The target is a bacterial transcriptional regulator, the AbiEi antitoxin of a type IV toxin-antitoxin system, or possibly one domain of it. Its site spans strands, helices and loops rich in lysine, arginine and histidine.

Target sequence: MLLEDGTLKKLSQGLYYYPKITAFGDSPPKEDQLVRSFLKDDRFLLTSPNTYNRLGIGTTQLYNKRTVYNHKRHGEFKLGTRIFDFRMKAHFPKQLTPEFLLVDLVNNLDALGEDKQLILKNVLDKAKNMNTKKLIKSISAYGSIKAKKVFEPLL

Starting nanobody: QVQLVESGGGLVQAGGSLRLSCAASGRTISDYDMGWFRQAPGKERESVAAIWWSGGSTHYADSVKGRFTISRDNSKNTVYLQMNSLKPEDTAVYYCAALGDGYDSRGKRNDYWGQGTQVTVSS

Predicted complex (target, then binder):
Amino acid sequence: MLLEDGTLKKLSQGLYYYPKITAFGDSPPKEDQLVRSFLKDDRFLLTSPNTYNRLGIGTTQLYNKRTVYNHKRHGEFKLGTRIFDFRMKAHFPKQLTPEFLLVDLVNNLDALGEDKQLILKNVLDKAKNMNTKKLIKSISAYGSIKAKKVFEPLL
Amino acid sequence: QVQLVESGGGLVQAGGSLRLSCAASGRTISDYDMGWFRQAPGKERESVAAIWWSGGSTHYADSVKGRFTISRDNSKNTVYLQMNSLKPEDTAVYYCAALGDGYDSRGKRNDYWGQGTQVTVSS
Repeated sequence: MLLEDGTLKKLSQGLYYYPKITAFGDSPPKEDQLVRSFLKDDRFLLTSPNTYNRLGIGTTQLYNKRTVYNHKRHGEFKLGTRIFDFRMKAHFPKQLTPEFLLVDLVNNLDALGEDKQLILKNVLDKAKNMNTKKLIKSISAYGSIKAKKVFEPLL
Repeated sequence: QVQLVESGGGLVQAGGSLRLSCAASGRTISDYDMGWFRQAPGKERESVAAIWWSGGSTHYADSVKGRFTISRDNSKNTVYLQMNSLKPEDTAVYYCAALGDGYDSRGKRNDYWGQGTQVTVSS
């Protein structure tokens, strides 16, 4: 299934990647490219629960799963060797920000293997040190009802 | 627990219209992002339209923009899909879904799906 330039190869129904070229050229496609091929849509945000560790609030768990906020697919799909959790959302940012990640962490906290009470305390402490206007915008735009309750003292 | 039941499907001529309803029971859907999805034979299930819980913001697949309208009536705990200018390629089983944020404490996803309603568009 070689195509002209940038040859694609089918991995599963509706999924393609650039195959290894025998002249020691291209390597297997990046996760972003796998997701783009699967969705056939550029409007998505690829992230992971592992990114919450960058907030420095005590999350410690490592996950082998990626999260894809998008407008087209919903559910878990195995693409290559990794499980991608496609979550259809009306709104998500073009790129990750600390404010979005903090809100997203609270939205998803019940699904994490973390000490919920400790993390929520640290979330509020972290929020006090963030840009208030940016955080309020992120809470309003992306927060679940639970997240809005958690952040209510700051509003 | 949310139970979703779709209705309003059927056979319709190309160019015609149908209105799908998704009645929810067991819990109010006012807190959920709601979506309509469809699956044609031999294809993956795909999003058709979605409506966000707090603002009424909507999203549509490119293939249905301008023809389909999603709406919700929280007082009736119901979501609708108005389907106009129907084409044979719109033929599919249509599913209503309540889209949760991640997983519950038992590790199960918080999503709820209806059983589906068949829409068939004849030329």

Numbering is sequential along each chain, not by antibody convention. All structures and binding outcomes here are predictions, with no measurements behind them. Each mutant is built on and compared with the reference, the best design so far, which changes only where stated. Edited residues always belong to the binder.

Problem. D101H replaces a CDR3 aspartate that forms a salt bridge with target K89. Is my colleague right to expect weaker binding?

Solution. Yes, predicted binding is weaker. The mutant cannot be placed reliably, but a mostly neutral histidine probably forfeits the attraction to lysine.

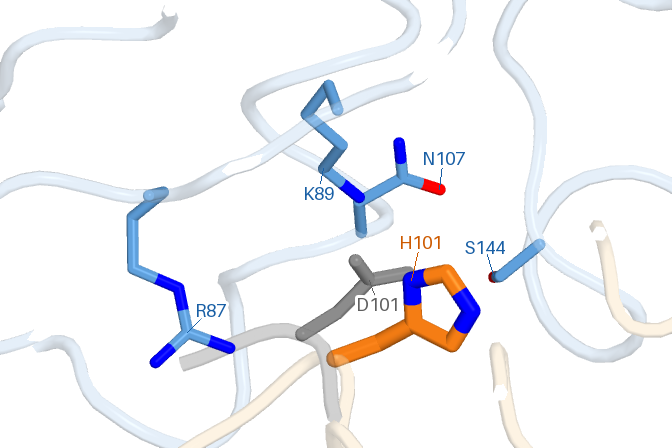
D101H near target R87, K89 and S144, with the old side chain gray, the new one orange and target residues blue. Here and below, any dashes link polar atoms that lie close in one sampled model; a bond that most other predictions lack is treated as absent in the text.

Problem. D31 rests against target I145, S54 grazes target K148, and Y103 hydrogen-bonds to target K65 and contacts A111. Do D31S, S54D and Y103W compromise predicted binding?

Solution. Yes, severely. No dependable pose emerges, and no single edit can be blamed.

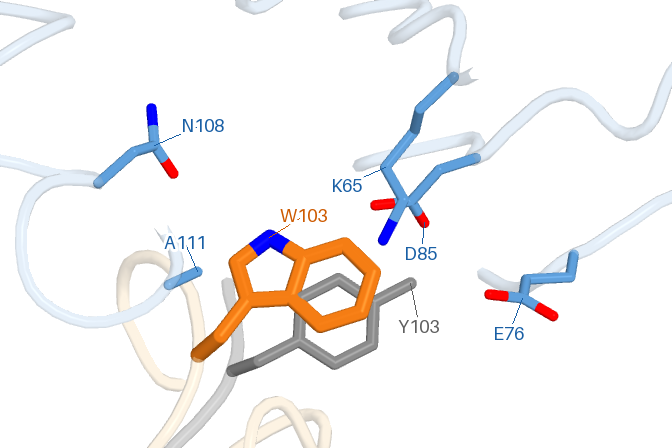
Y103W near target K65, N108 and A111.

Problem. D33 brushes target K89, G100 has no steady partner, and R109 engages target H74, D85 and R87. I need to at least match the reference. Does D33H with G100E and R109Q clear that bar?

Solution. No, it is predicted to fall far short, with an uncertain pose. Losing the salt bridge to target D85 is one possible cause.

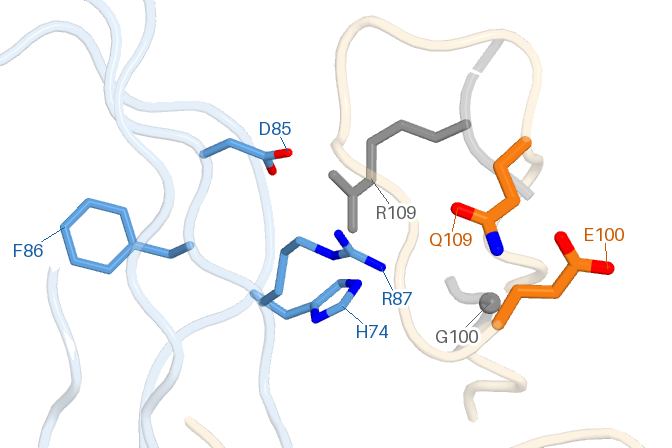
R109Q and G100E, laid onto the earlier pose, near target H74, D85 and R87.

Problem. In CDR2, S54 grazes target K148 and S57 lies against target H91. My colleague expects S54K with S57R to bind more poorly. Do you agree?

Solution. No, predicted binding improves, and this becomes the reference. K54 hydrogen-bonds to target S140 and R57 keeps the H91 contact, although binder E44 and W53 lose some packing. Longer reach may help, but the two edits are not separated.

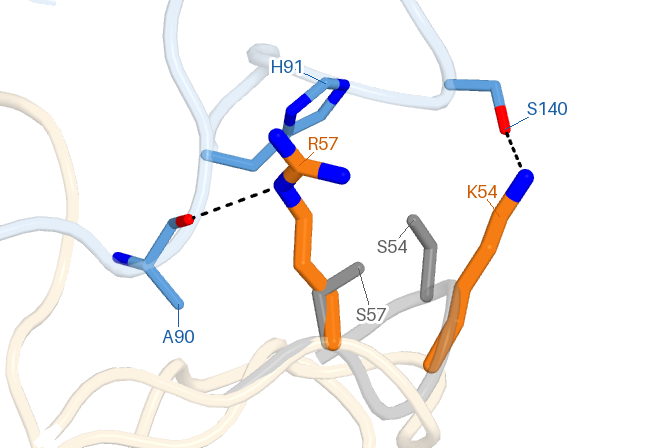
S54K and S57R near target S140 and H91, with the old binder laid onto the new pose.

Problem. L99 packs against target H74 and M88, while D101 pairs with target K89 and touches S144. Do L99Y and D101H harm modelled binding?

Solution. Yes, greatly, and no reliable pose results. D101H already hurt alone, so tyrosine's share is unclear.

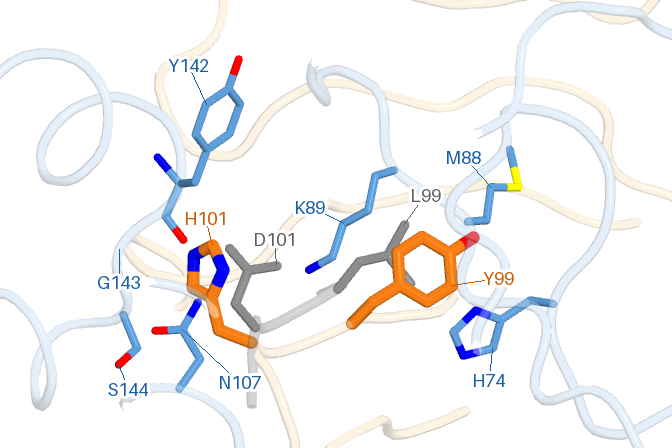
L99Y and D101H near target H74, M88 and K89.

Problem. L99 contacts target H74 and M88, G100 skims target K89, and S105 skims target D110. Is L99E with G100Y and S105N at least as good as the reference?

Solution. No, it is predicted to be far worse, and its placement is unresolved. A charge against methionine or crowding at position 100 could be responsible.

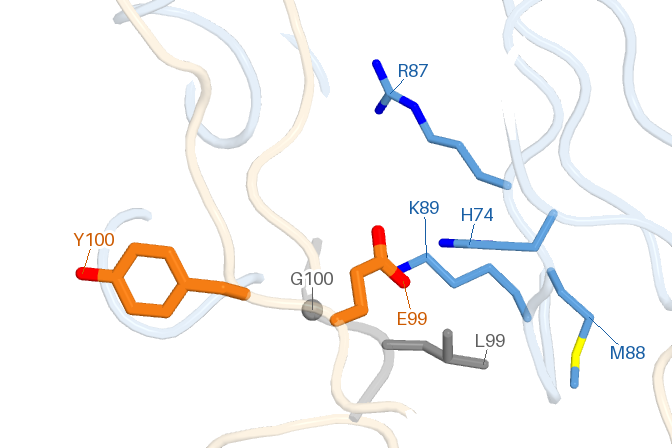
L99E and G100Y near target H74, M88 and K89.

Problem. D33 hydrogen-bonds to the target backbone at A90, W53 does so at S140 and A141, and S105 grazes target D110. Would D33A, W53F and S105G weaken binding, as my colleague suspects?

Solution. No, predicted binding is comparable, and the reference stays. A33 and G105 make no steady contact, while F53 meets target I145. Those hydrogen bonds seem dispensable, perhaps offset by new packing.

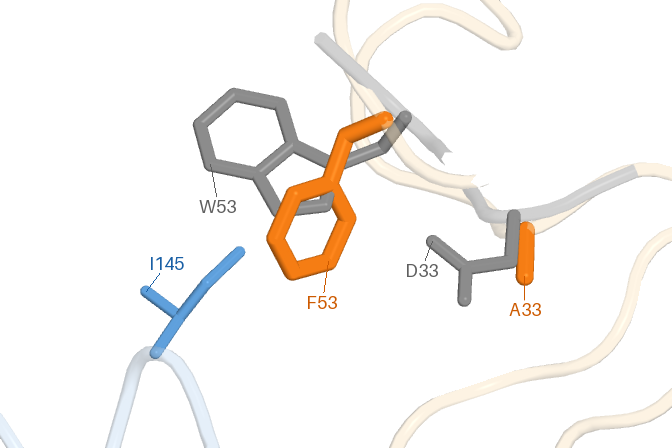
W53F and D33A with target I145, the old binder laid onto the new pose.

Problem. W52 sits against target H91 and A141. Does W52Y compromise predicted binding?

Solution. Yes, it does. Tyrosine contacts target A90 instead, and its smaller ring may not span the gap in this pose.

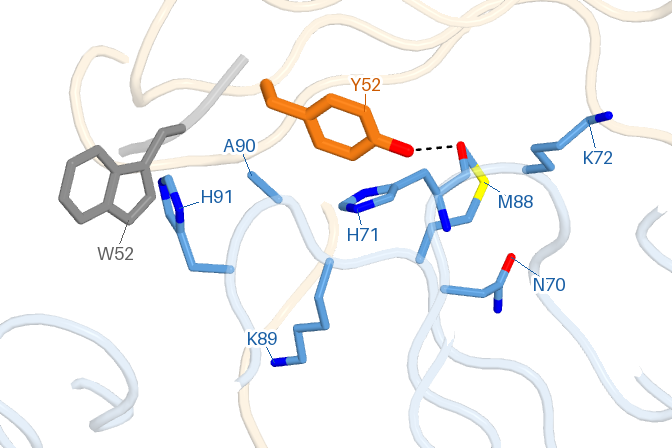
W52Y near target K89, A90 and H91.

Problem. W53 bonds to the target backbone at S140 and A141, and D101 pairs with target K89. Does W53A with D101G meet the reference's standard?

Solution. No, it falls short in the prediction. A53 loses steady contact, G101 only skims the surface, and binder W52 and R57 leave target H91. Losing either ring or charge could explain it.

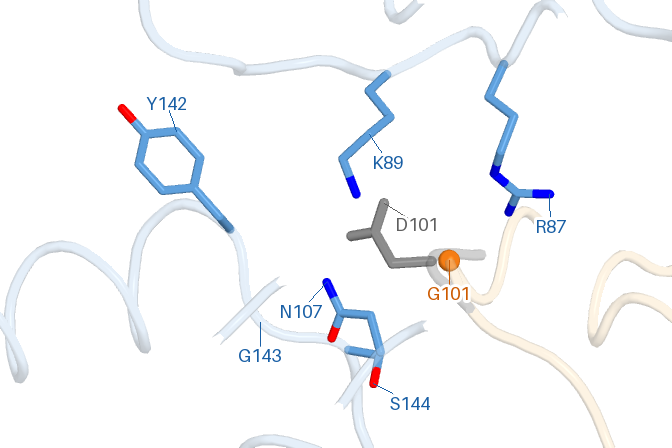
D101G near target R87, K89 and S144.

Problem. L99 packs against target H74 and M88, and its backbone bonds to target K89. My colleague thinks L99W binds more poorly. What is your opinion?

Solution. It is predicted to bind more strongly and becomes the reference. Tryptophan keeps both packing partners and hydrogen-bonds to the backbone of target M88, probably profiting from its broad ring and NH donor. The pose shifts, moving binder W52 from target H91 onto M88, K89 and A90.

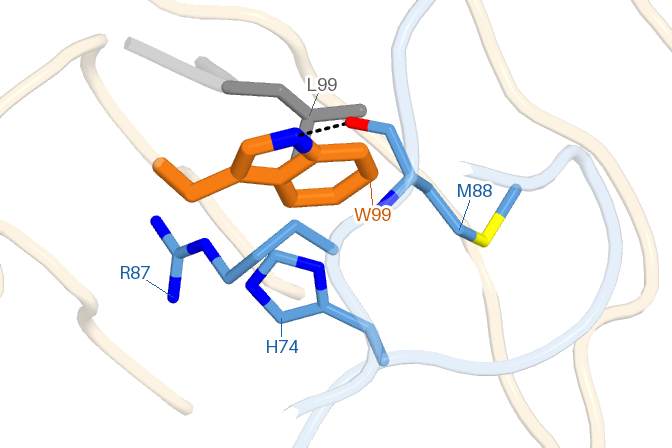
L99W near target H74, R87 and M88.

Problem. W52 now lies against target M88, K89 and A90. Does W52Y compromise modelled binding here?

Solution. No, it is an improvement and is carried forward. Tyrosine keeps target K89 and A90 but releases M88. The same edit hurt earlier, so the pose that came with W99 probably suits a smaller ring.

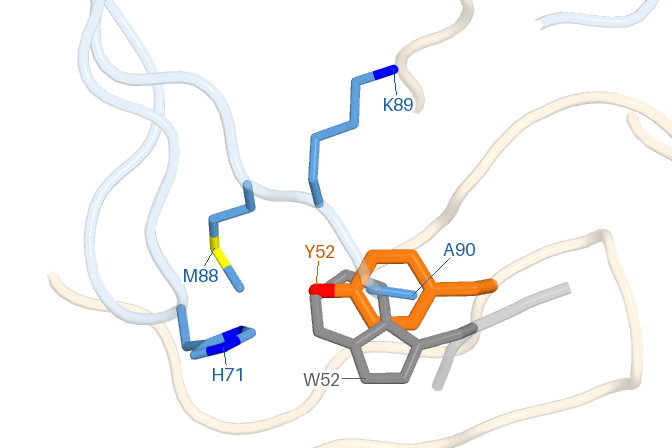
W52Y near target M88, K89 and A90.

Problem. G55 and N110 have no steady partners, while Y103 packs against target N108, D110 and A111 and hydrogen-bonds to N108. Does G55Q with Y103F and N110D at least equal the reference?

Solution. Yes, it is predicted to surpass it, and all three edits are kept. F103 retains the packing without the hydroxyl, and the other two still lack steady partners. The contacts do not explain the gain.

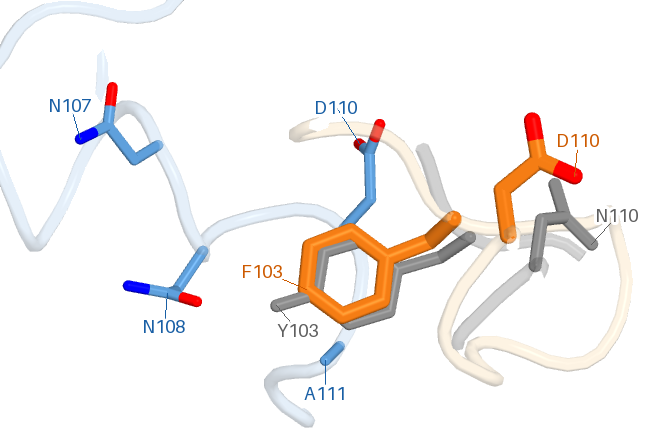
Y103F and N110D near target N108, D110 and A111.

Problem. Y52 rests on target K89 and A90. Is my colleague right that Y52K binds more poorly?

Solution. Yes, far more poorly in the prediction. K52 finds no steady partner and the pose shifts. Lysine lacks a flat packing face and may be repelled by target K89.

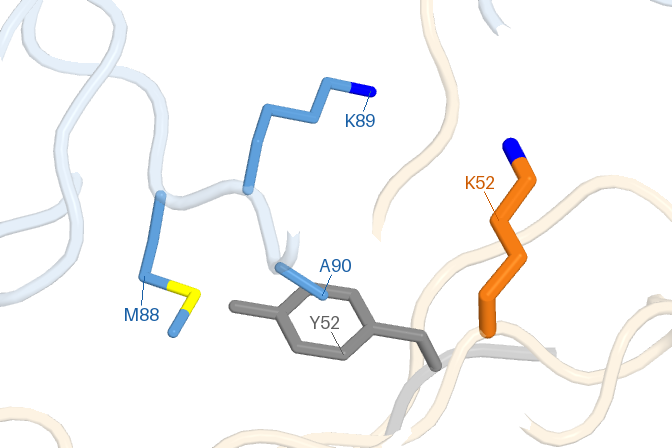
Y52K near target M88, K89 and A90.

Problem. W99 covers target H74 and M88, and F103 covers target N108, D110 and A111. Do W99I and F103S undermine predicted binding?

Solution. Yes, heavily. I99 keeps its packing partners but loses the hydrogen bond to target M88, S103 moves to target K146, and binder D101 loses its salt bridge. Removing two rings probably unsettles CDR3.

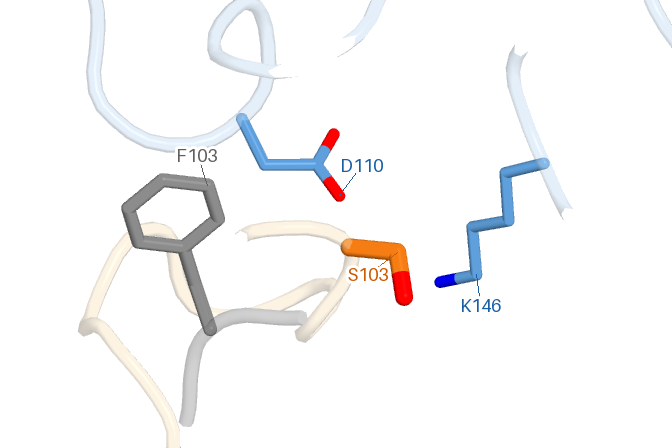
F103S near target D110 and K146, with the old binder laid onto the new pose.

Problem. W53 touches target I145, D101 pairs with target K89, and D111 binds target H74 and R87. Does W53L with D101E and D111V hold the reference's level?

Solution. No, predicted binding is much weaker. L53 loses contact, E101 keeps only target S144, and V111 merely packs against target H74. Both salt bridges vanish, suggesting that an acid's length matters as well as its charge, though no edit is isolated.

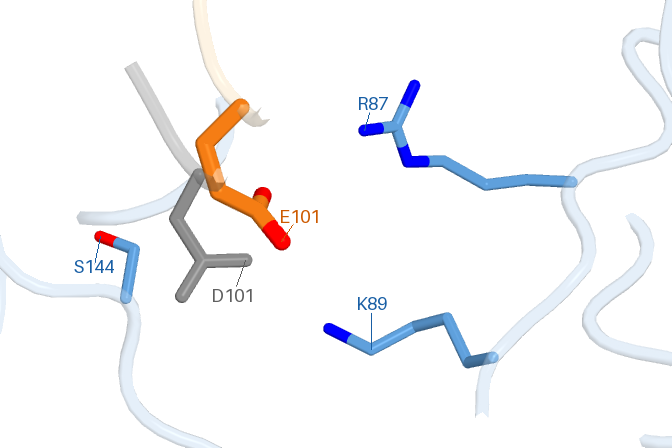
D101E near target R87, K89 and S144.

Problem. R109 pairs with target D85, hydrogen-bonds to N108 and lies along R87, close to the like charges of target R87 and K65. My colleague expects R109S to weaken binding. Is that so?

Solution. Yes, the predicted loss is large. Serine only brushes target R87, and binder F103 loses target D110. Arginine's reach and salt bridge apparently outweigh the nearby repulsion.

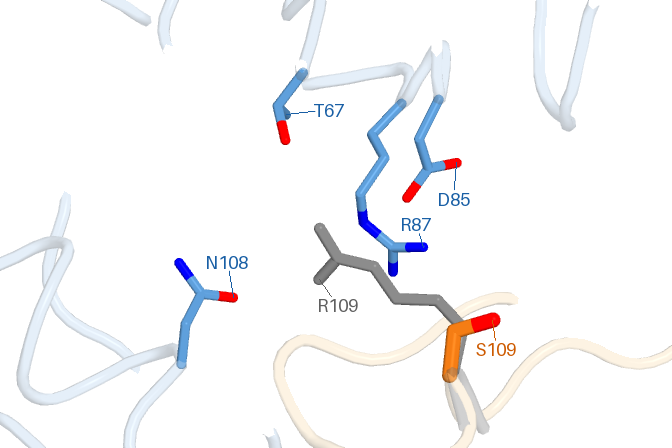
R109S near target D85, R87 and N108.

Problem. R57 packs against and hydrogen-bonds to target H91, and F103 lies on target N108, D110 and A111. Do R57G and F103Y compromise modelled binding?

Solution. Yes, they do. G57 loses contact, the pose shifts, and Y103 turns to hydrogen-bond with target K65. The missing arginine or the added hydroxyl could be responsible.

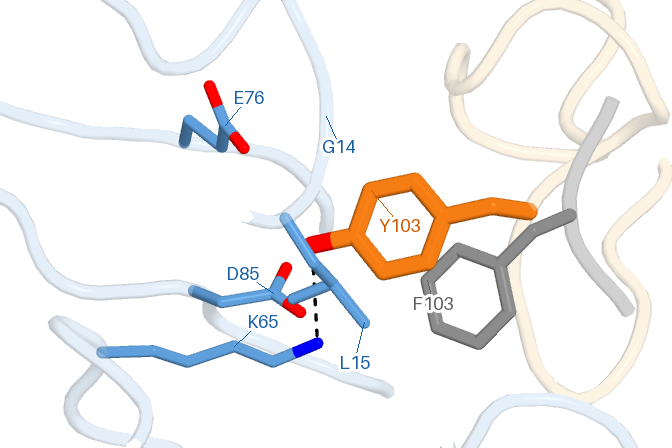
F103Y near target K65, E76 and D85, with the old binder laid onto the new pose.

Problem. K54 sits near the like charge of target K148, R57 holds target H91, and R109 pairs with target D85. Does K54L with R57Y and R109Y clear the reference's bar?

Solution. No, it is predicted to miss widely. L54 makes only glancing contacts, and Y57 touches target H91 without a hydrogen bond. Y109 retains target D85, R87 and N108 as neighbors but cannot form the salt bridge, a plausible contributor.

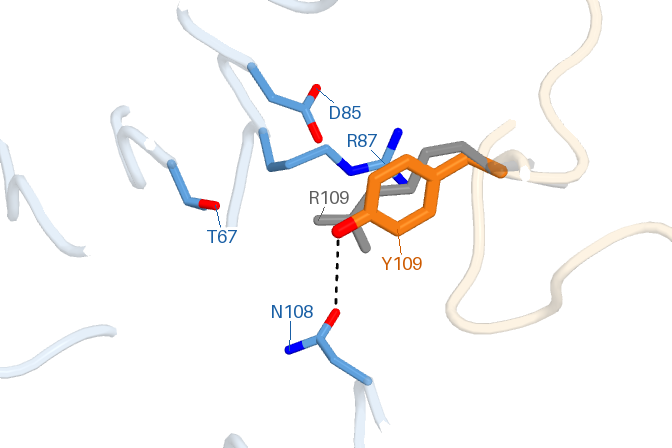
R109Y near target D85, R87 and N108.

The best design carries W52Y, S54K, G55Q, S57R, L99W, Y103F and N110D. It has a confidently modelled interface and is predicted to bind far better than the start.

Final sequence: QVQLVESGGGLVQAGGSLRLSCAASGRTISDYDMGWFRQAPGKERESVAAIYWKQGRTHYADSVKGRFTISRDNSKNTVYLQMNSLKPEDTAVYYCAAWGDGFDSRGKRDDYWGQGTQVTVSS

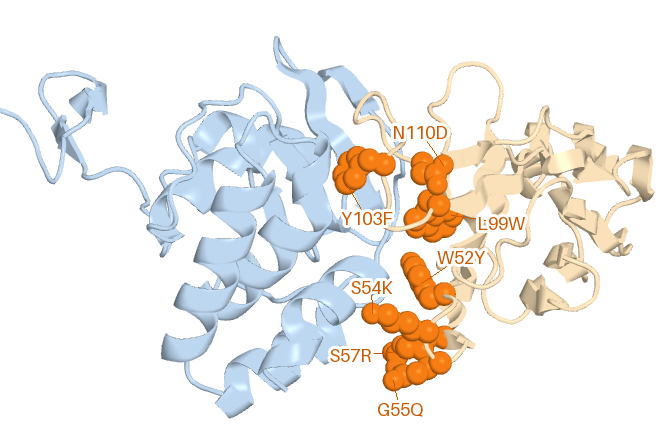
The final complex, with the target pale blue, the binder pale orange and changed side chains as orange spheres.

The predictions favor a binder that combines aromatic packing with well-placed charges. Single edits give the clearest support: tryptophan at 99 against target H74 and M88, aspartate at 101 facing target K89, arginine at 109 reaching target D85, and a ring at 52 over target K89 and A90, preferably tyrosine once W99 is present.

Grouped edits more tentatively favor lysine at 54, arginine at 57 against target H91, phenylalanine at 103 on target N108, D110 and A111, an aromatic at 53 near target I145, and aspartate at 111 beside target H74 and R87. Binder framework residues F37, R45 and S47 also hold target K72 through H74, though they were never varied.

The predictions argue against lysine at 52, shrinking the CDR3 rings together, and giving up the salt bridges at 101 and 109, even to relieve nearby repulsion.